# Side-chain chemistry at a nanobody interface with a winged helix-turn-helix domain

The target is a winged helix-turn-helix domain-containing protein from Streptomyces.

Target sequence: SVGVSSTVRPPLRYGDLELDETTYSVHRAGRTVELTPTEYALLRFLVRNAGRTVPKEQLLRHVWQYEHTPPESTVVETYISYLRRKLAALGPPLITTRRGVGYGLA

Starting nanobody, numbered sequentially from its first residue: QVQLQESGGGLVQAGGSLRLSCAASAALSRLIDYGWYRQAPGKERAAAAAANKYGLILAADSVKGRFTISRDNAKNTVYLQMNSLKPEDTAVYYCAAVLASPPPGIYWGQGTQVTVSS

Predicted starting complex, target first:
């Protein structure tokens, strides 16, 4: 789907979602989704763990570098909400919540 | 709202180094994310290196090990140290920043030209 003329790492894909790891661009159903670096990192982690429910603690460690700067207690929930809003403009819900367990992809 | 002003671009021979600076009109503690994007002729603007206030670092595969993003809160300045420059690094480099607001948006500088001669 990408990498037409050179040795380019293929994009991460999940359903109609594509993440280009060389440019950090995101497309859903072929349409650009403008994500901030933090939003991109969160979505990428969920895609890399597709098929799993990712615990909040794992998200804090890998996206928010918990050991360096303590995040606000609701930061994961806030950024999941941002991603849901931005992705909902282009298709049905992708991000699932399993209460008490964590987040994943539908 | 934040205004961003880049400096430090120029002409450099392959193998050389440059340090780009980005002066921000708001305290860096207010930035959630900051970074450097670049646009080569005929290409879309793409991330080179970015960071967030929590310690996340993102770098494009083509620049890993060569470019280092950093900041100086006292000077309200974000930096990109570019080493081992290659002709393919030739681009306009833009500083970018994200302030907290729902949903967060990206603020852009005006860009600084980097040209790497072979």
């Amino acid at each position: 789907s990408v990498g037409v003329s050179s040795t380019v790492r293929p994009p991460l894909r999940y359903g109609d979602l594509e993440l280009d790891e060389t440019t950090y661009s995101v497309h859903r159903a072929g349409r650009t989704v403008e994500l901030t670096p933090t939003e991109y990192a969160l979505l990428r982690f969920l895609v890399r763990n597709a098929g799993r429910t990712v615990p909040k603690e794992q998200l804090l460690r890998h996206v928010w570098q918990y050991e360096h700067t303590p995040p606000e207690s609701t930061v994961v929930e806030t950024y999941i909400s941002y991603l849901r809003r931005k992705l909902a403009a282009l298709g049905p819900p992708l991000i699932t919540t399993r209460r008490g367990v964590g987040y994943g992809l539908a | 709202q934040v205004q961003l002003q880049e400096s430090g671009g120029g002409l450099v021979q392959a193998g050389g180094s440059l340090r780009l600076s980005c002066a921000a009109s708001a305290a860096l503690s207010r930035l959630i994310d900051y970074g450097w994007y670049r646009q080569a002729p005929g290409k879309e603007r793409a991330a080179a290196a970015a960071a967030n206030k929590y310690g996340l670092i993102l770098a494009a595969d083509s620049v890993k090990g060569r470019f280092t993003i950093s900041r100086d809160n006292a000077k309200n300045t974000v930096y990109l140290q570019m080493n081992s420059l290659k002709p393919e690094d030739t681009a306009v480099y833009y500083c970018a920043a994200v302030l907290a607001s729902p949903p967060p948006g990206i603020y852009w500088g005006q860009g600084t030209q980097v040209t790497v001669s072979s």

Every structure and outcome described here is a computational model's view of the interface, not a laboratory result.

## CDR2: position 54

Position 54 lies in CDR2, the second of the nanobody's three binding loops. Applied to the starting design, Tyr54Thr was predicted to be beneficial for binding the target, by a plain margin. Tyr54 had rested against target Trp64 and Pro71. Thr54 instead hydrogen-bonded to target Gln65 and to the backbone of target Trp64, and touched target Tyr66. Nearby, binder Ile57 gained contact with target Pro37 and Thr38, while binder Asn52 lost its hydrogen bond to Thr38. A small polar side chain probably suited the polar Gln65. Thr54 was carried forward in the new current lead.

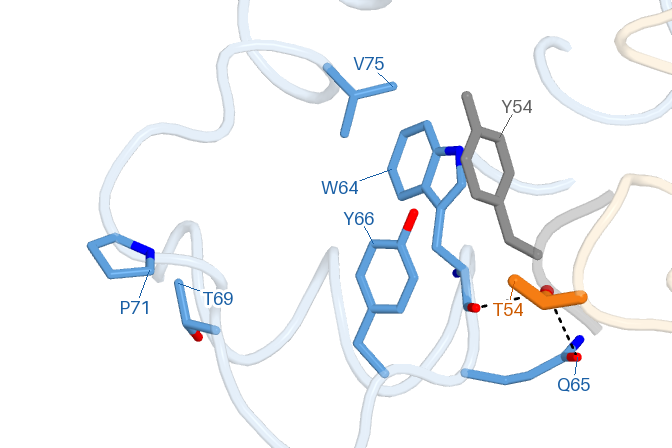
Tyr54Thr, with the old side chain in gray, the new one in orange and target residues, including Trp64, Gln65 and Tyr66, in blue. Throughout, dashed lines are the polar contacts of just the one model drawn; only those that persist from model to model count as bonds in the text.

## CDR3: positions 104 and 98

Position 104 lies in CDR3, the third loop. Engagement of the target by the Pro104Glu mutant was predicted to wane relative to the current lead. Pro104 had lain against target Thr36 and Tyr82, and its backbone had hydrogen-bonded to target Lys86. Glu104 kept only a marginal contact with Thr36. The likely reason is that nonpolar contact was lost and the new charge found no partner. Pro104 was retained.

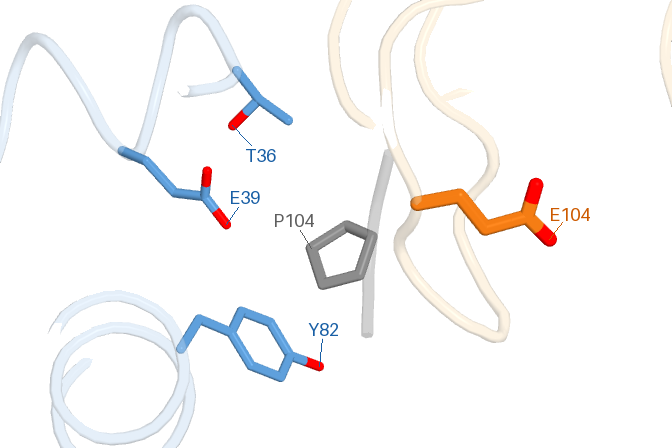
Pro104Glu beside target Thr36, Glu39 and Tyr82.

The next substitution, also in CDR3, was Val98Gly. Under it, the interface with the target was predicted to become much weaker. Val98 had sat against target Thr36, whereas Gly98 hardly met it, and binder Pro104 lost its own contact with Thr36. New contacts from binder Ile32 to target Tyr79 and from binder Asp33 to target Thr36 did not make up the difference. Glycine has no side chain with which to cover Thr36, which may account for much of the loss. Val98 stayed in the lead.

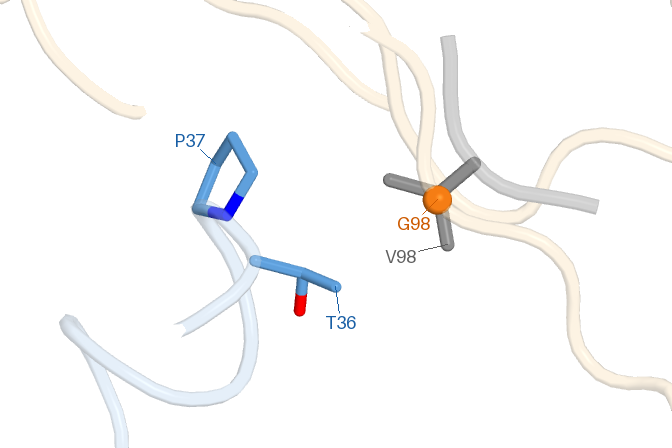
Val98Gly beside target Thr36 and Pro37.

Position 104 was then revisited. In the Pro104Thr mutant, target binding was predicted to be preserved, at about the level of the current lead. Contact with target Tyr82 remained, but contact with Thr36 and the backbone hydrogen bond to Lys86 disappeared. In their place, Thr104 hydrogen-bonded to target Glu39 and Lys86. These polar contacts perhaps offset what proline had supplied. The lead kept Pro104.

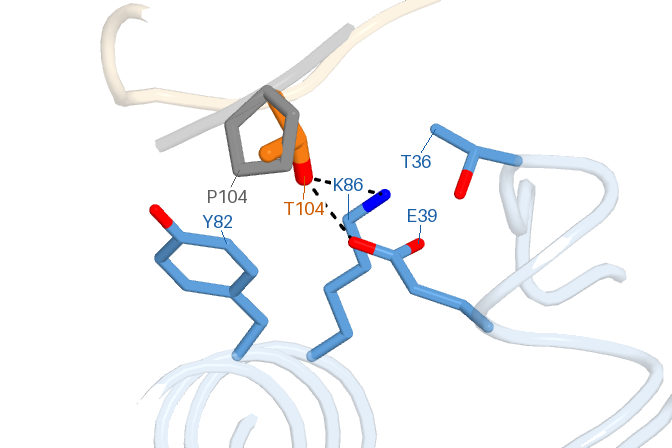
Pro104Thr beside target Thr36, Glu39, Tyr82 and Lys86.

## CDR2: positions 58 and 56

Position 58 is in CDR2. Leu58His was predicted to impair binding severely. Leu58 had nestled against target Tyr24, Pro37 and Tyr40. His58 still reached Tyr24 and Pro37 but not Tyr40, and binder Glu44, in the framework, lost its hydrogen bond to target Ser25. Histidine is more polar than leucine, so it was probably a poorer match for this largely nonpolar patch. Leu58 was retained.

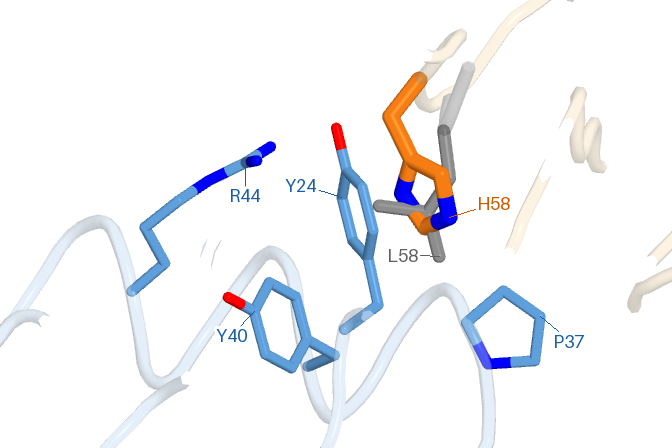
Leu58His beside target Tyr24, Pro37, Tyr40 and Arg44.

Two residues earlier in the same loop came Leu56Tyr. It was predicted to render the binder less potent than the current lead at binding the target. The contacts do not explain why: Leu56 had only grazed target Gln65, and Tyr56 did the same. The larger aromatic side chain found no new partner on the target. Leu56 stayed.

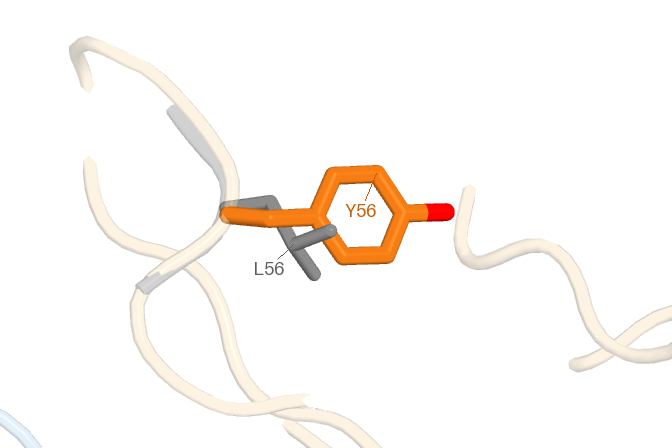
Leu56Tyr, with no target residue close enough to be drawn.

## CDR3: positions 102, 104 and 106

The next mutant paired Pro102Tyr with Pro104Glu, both in CDR3. Applied to the current lead, the pair was predicted to be beneficial for binding the target, by a plain margin. Glu104 rested against target Tyr82, formed a salt bridge with target Arg85 and kept the backbone hydrogen bond to Lys86, though contact with Thr36 was lost. Opposite charges on Glu104 and Arg85 offer a plausible reason. Pro102 had only brushed Tyr82, and Tyr102 made no lasting contact with the target. Yet Glu104 without Tyr102 had been predicted to weaken binding, so the partner appears to matter, in a way the contacts do not show. Both substitutions were carried forward.

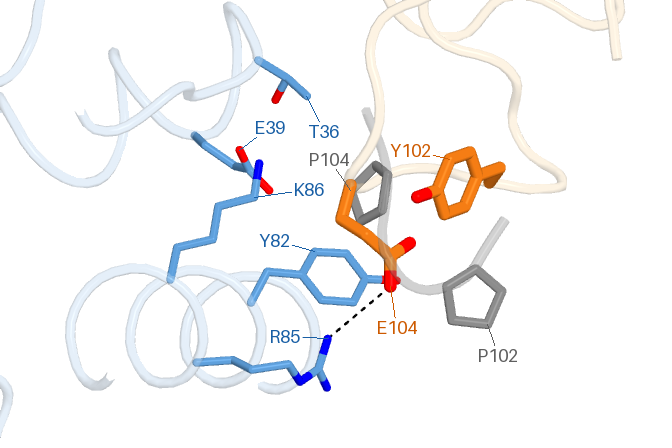
Pro102Tyr and Pro104Glu beside target Thr36, Glu39, Tyr82, Arg85 and Lys86.

Farther along CDR3, Ile106Leu was tried. Engagement of the target was predicted to persist essentially unchanged. Ile106 had lain against target Glu34 and Thr36, and Leu106 met the same two residues. The two side chains are both nonpolar and equal in carbon count, which probably explains why they were interchangeable here. The lead kept Ile106.

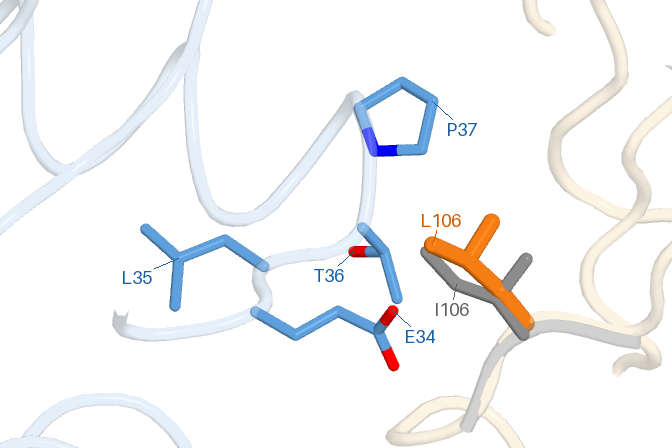
Ile106Leu beside target Glu34, Leu35, Thr36 and Pro37.

## CDR2 and CDR3 changed together

One double mutant combined Thr54Tyr in CDR2 with Glu104Pro in CDR3, returning both positions to their starting residues while keeping Tyr102. Under this pair, the interface with the target was predicted to become much weaker. Tyr54 regained target Trp64 but gave up the hydrogen bond to Gln65. Pro104 still touched Tyr82 but lost both the salt bridge to Arg85 and the backbone hydrogen bond to Lys86. The binder also shifted on the target, and binder Ala47 lost its backbone pairing with target Thr23. Loss of the charge pair may have contributed, but the two substitutions cannot be separated. Neither was kept.

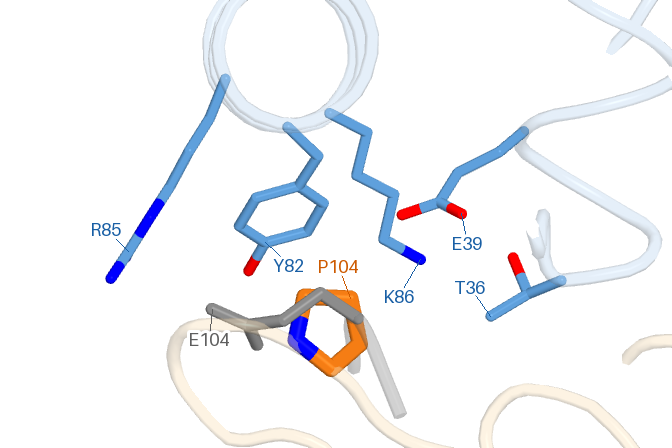
Glu104Pro from the double mutant, beside target Thr36, Glu39, Tyr82, Arg85 and Lys86.

Another double mutant joined Thr54Phe in CDR2 to Ile106Asp in CDR3. Its target binding was predicted to be diminished. Phe54 lay against target Trp64 and Tyr66. Asp106 lost the contacts of Ile106 with target Glu34 and Thr36 and came close to target Glu39, which carries the same negative charge. Repulsion there is a reasonable suspect, although the binder also shifted and this mutant alone could not assign the blame. The lead kept Thr54 and Ile106.

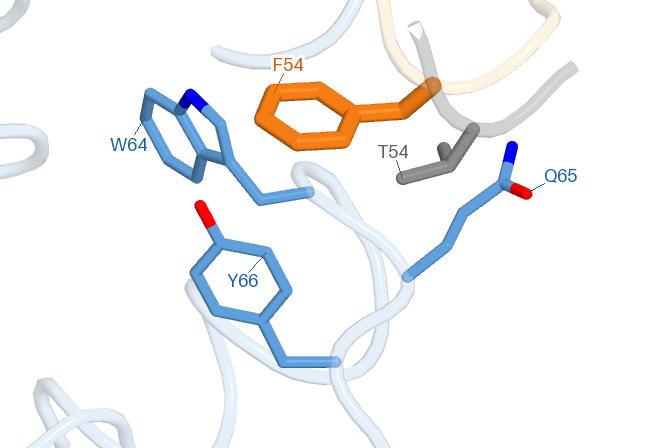
Thr54Phe from the double mutant, beside target Trp64, Gln65 and Tyr66.

## All three loops around target Pro37 and Thr36

Asp33Val, in CDR1, the first loop, was combined with Ile57Phe in CDR2. The pair was predicted to impair binding severely. Asp33 had touched target Pro37 and hydrogen-bonded to both the side chain and the backbone of target Thr38. Val33 kept only the contact with Pro37. Phe57 met Pro37, as Ile57 had, and added Thr38. Valine's side chain cannot form hydrogen bonds, so the loss at Thr38 is a likely contributor, but the effect of Phe57 was not isolated. Both original residues stayed.

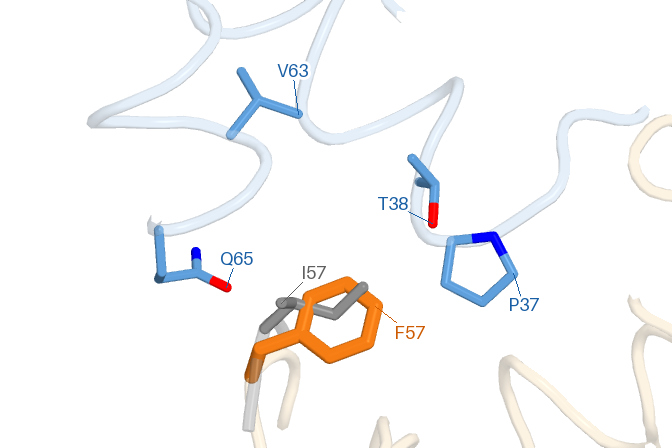
Ile57Phe from the double mutant, beside target Pro37, Thr38, Val63 and Gln65.

Position 98 in CDR3 then received a larger side chain, Val98Ile. It was predicted to render the binder far less potent than the current lead at binding the target. The listed contact did not change, since Val98 and Ile98 both sat against target Thr36. Contacts therefore do not explain the drop. Isoleucine is one carbon larger, so crowding is possible but unproven. Val98 was retained.

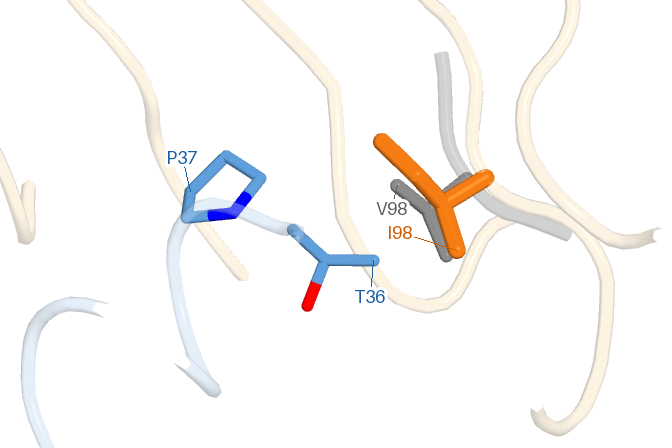
Val98Ile beside target Thr36 and Pro37.

Two CDR2 positions changed together in the mutant carrying Thr54Val and Leu58Val. Applied to the current lead, the pair was predicted to be strongly detrimental to binding the target. Val54 touched target Gln65 but could not hydrogen-bond to it through its side chain. Val58 kept Tyr24 and Pro37 and lost Tyr40. The binder also settled in a different position on the target, so these local contacts may tell only part of the story, and neither substitution can be singled out. Thr54 and Leu58 stayed.

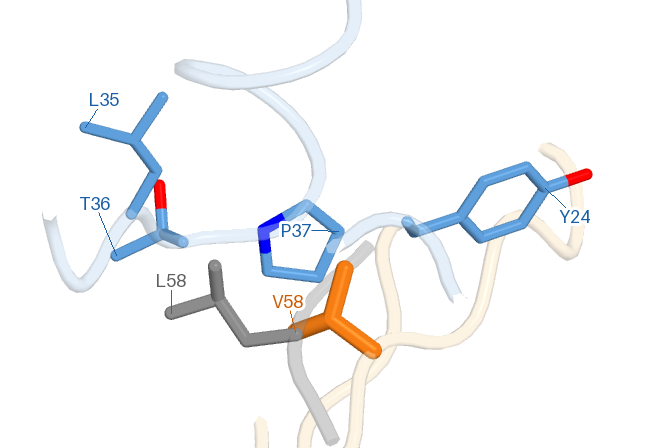
Leu58Val from the double mutant, with the old binder laid onto the new position, beside target Tyr24, Leu35, Thr36 and Pro37.

Ile57Thr in CDR2 was next paired with Glu104Tyr in CDR3. Engagement of the target by this mutant was predicted to wane. Thr57 lost the contact with target Pro37 and found no stable replacement. Tyr104 stayed against Tyr82 and hydrogen-bonded to target Glu39, but the salt bridge to Arg85 and the backbone hydrogen bond to Lys86 were gone. Tyrosine lacks the negative charge that had paired with Arg85, a possible factor. The binder shifted as well, and the pair's effects remain entangled. The lead was unchanged.

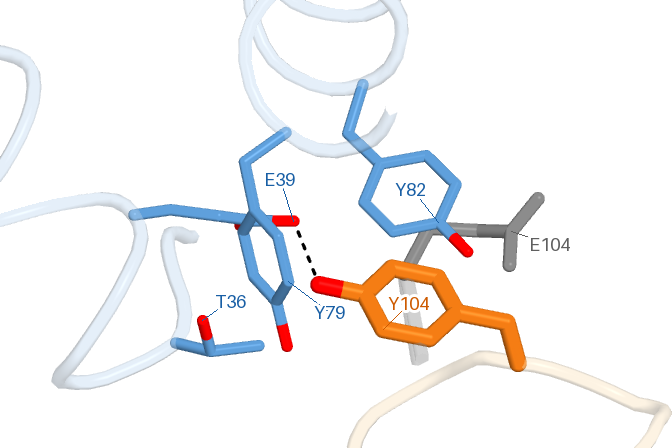
Glu104Tyr from the double mutant, with the old binder laid onto the new position, beside target Thr36, Glu39, Tyr79 and Tyr82.

## CDR2: positions 58 and 54

Leu58Ala tested a much smaller nonpolar side chain in CDR2. Under it, the interface with the target was predicted to become weaker. Ala58 still touched target Tyr24 but no longer reached Pro37 or Tyr40. Its short side chain probably left part of the nonpolar patch uncovered. Leu58 was retained.

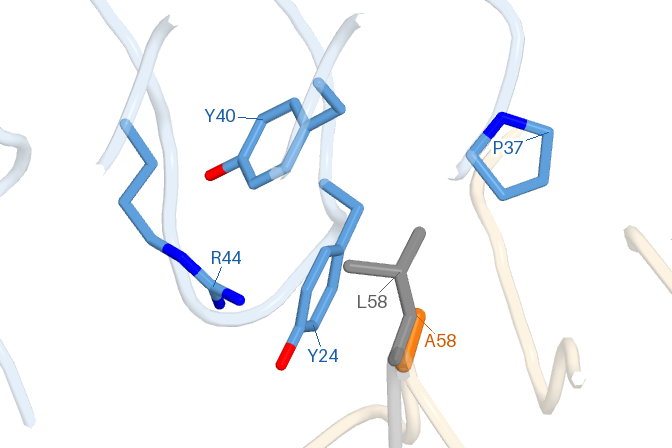
Leu58Ala beside target Tyr24, Pro37, Tyr40 and Arg44.

Thr54Phe was then examined alone. Target binding by this mutant was predicted to be enhanced, by a plain margin over the current lead. Phe54 gave up the hydrogen bond to target Gln65 and lay against target Trp64, a pairing of nonpolar aromatic rings that probably favored it. Elsewhere, binder Asn52 hydrogen-bonded to target Thr38 and binder Leu56 met target Pro37 and Ala41, while Ile57 lost Pro37 and Leu58 lost Tyr40. Since the same Phe54 had accompanied a weaker prediction when joined to Asp106, Asp106 now looks like the harmful member of that earlier pair. Phe54 was carried forward.

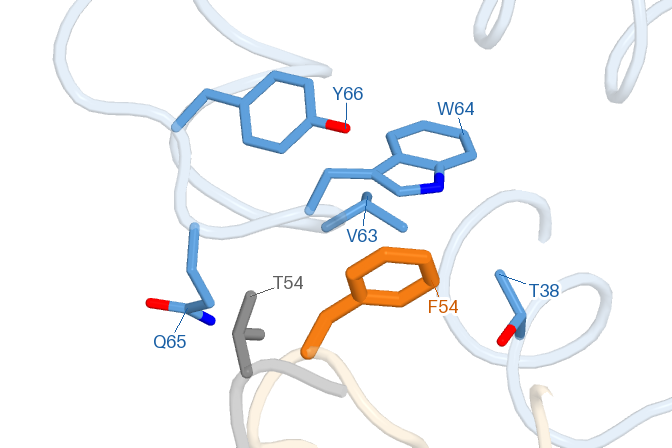
Thr54Phe beside target Thr38, Val63, Trp64, Gln65 and Tyr66.

This last mutant was the best design overall, predicted to bind far better than the starting nanobody. It carries Tyr54Phe, Pro102Tyr and Pro104Glu.

Final design: QVQLQESGGGLVQAGGSLRLSCAASAALSRLIDYGWYRQAPGKERAAAAAANKFGLILAADSVKGRFTISRDNAKNTVYLQMNSLKPEDTAVYYCAAVLASYPEGIYWGQGTQVTVSS

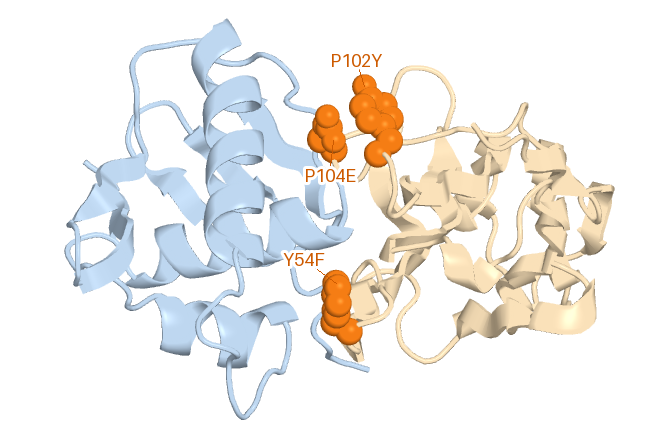
The whole final complex, with the target in pale blue, the binder in pale orange and the side chains that differ from the start as orange spheres.

## What this target wants from a binder

The predictions favor a nonpolar core flanked by selected polar contacts. At position 58, leucine is preferred beside target Tyr24 and Pro37: histidine and alanine were both predicted to be worse, as was valine in a pair. Contact with Tyr40 seems dispensable, because the final design lacks it. Position 98 favors valine against Thr36, with neither glycine nor isoleucine tolerated. Position 106 wants a nonpolar side chain near Glu34 and Thr36. Isoleucine and leucine were equivalent, while a negative charge near Glu39 is best avoided.

Position 54 favors phenylalanine against Trp64 in the final setting. Threonine had improved on tyrosine earlier, but phenylalanine and tyrosine were never compared directly. Leucine at position 56 is preferred to tyrosine, for reasons the contacts leave open.

At position 104, glutamate is favored only with Tyr102 present, and Pro102Tyr was never tested alone. The final model keeps Glu104 against Tyr82 and its backbone hydrogen bond to Lys86, but does not list the salt bridge to Arg85, so that charge pair should not be overvalued.

Asp33 is worth keeping for its hydrogen bonds to Thr38, though its replacement was tested only alongside a change at position 57, whose own preference remains unresolved. In the framework, untested here, Asp61 forms a salt bridge with target Arg9, and Ala47 pairs through its backbone with target Thr23. Both are sensible features to preserve.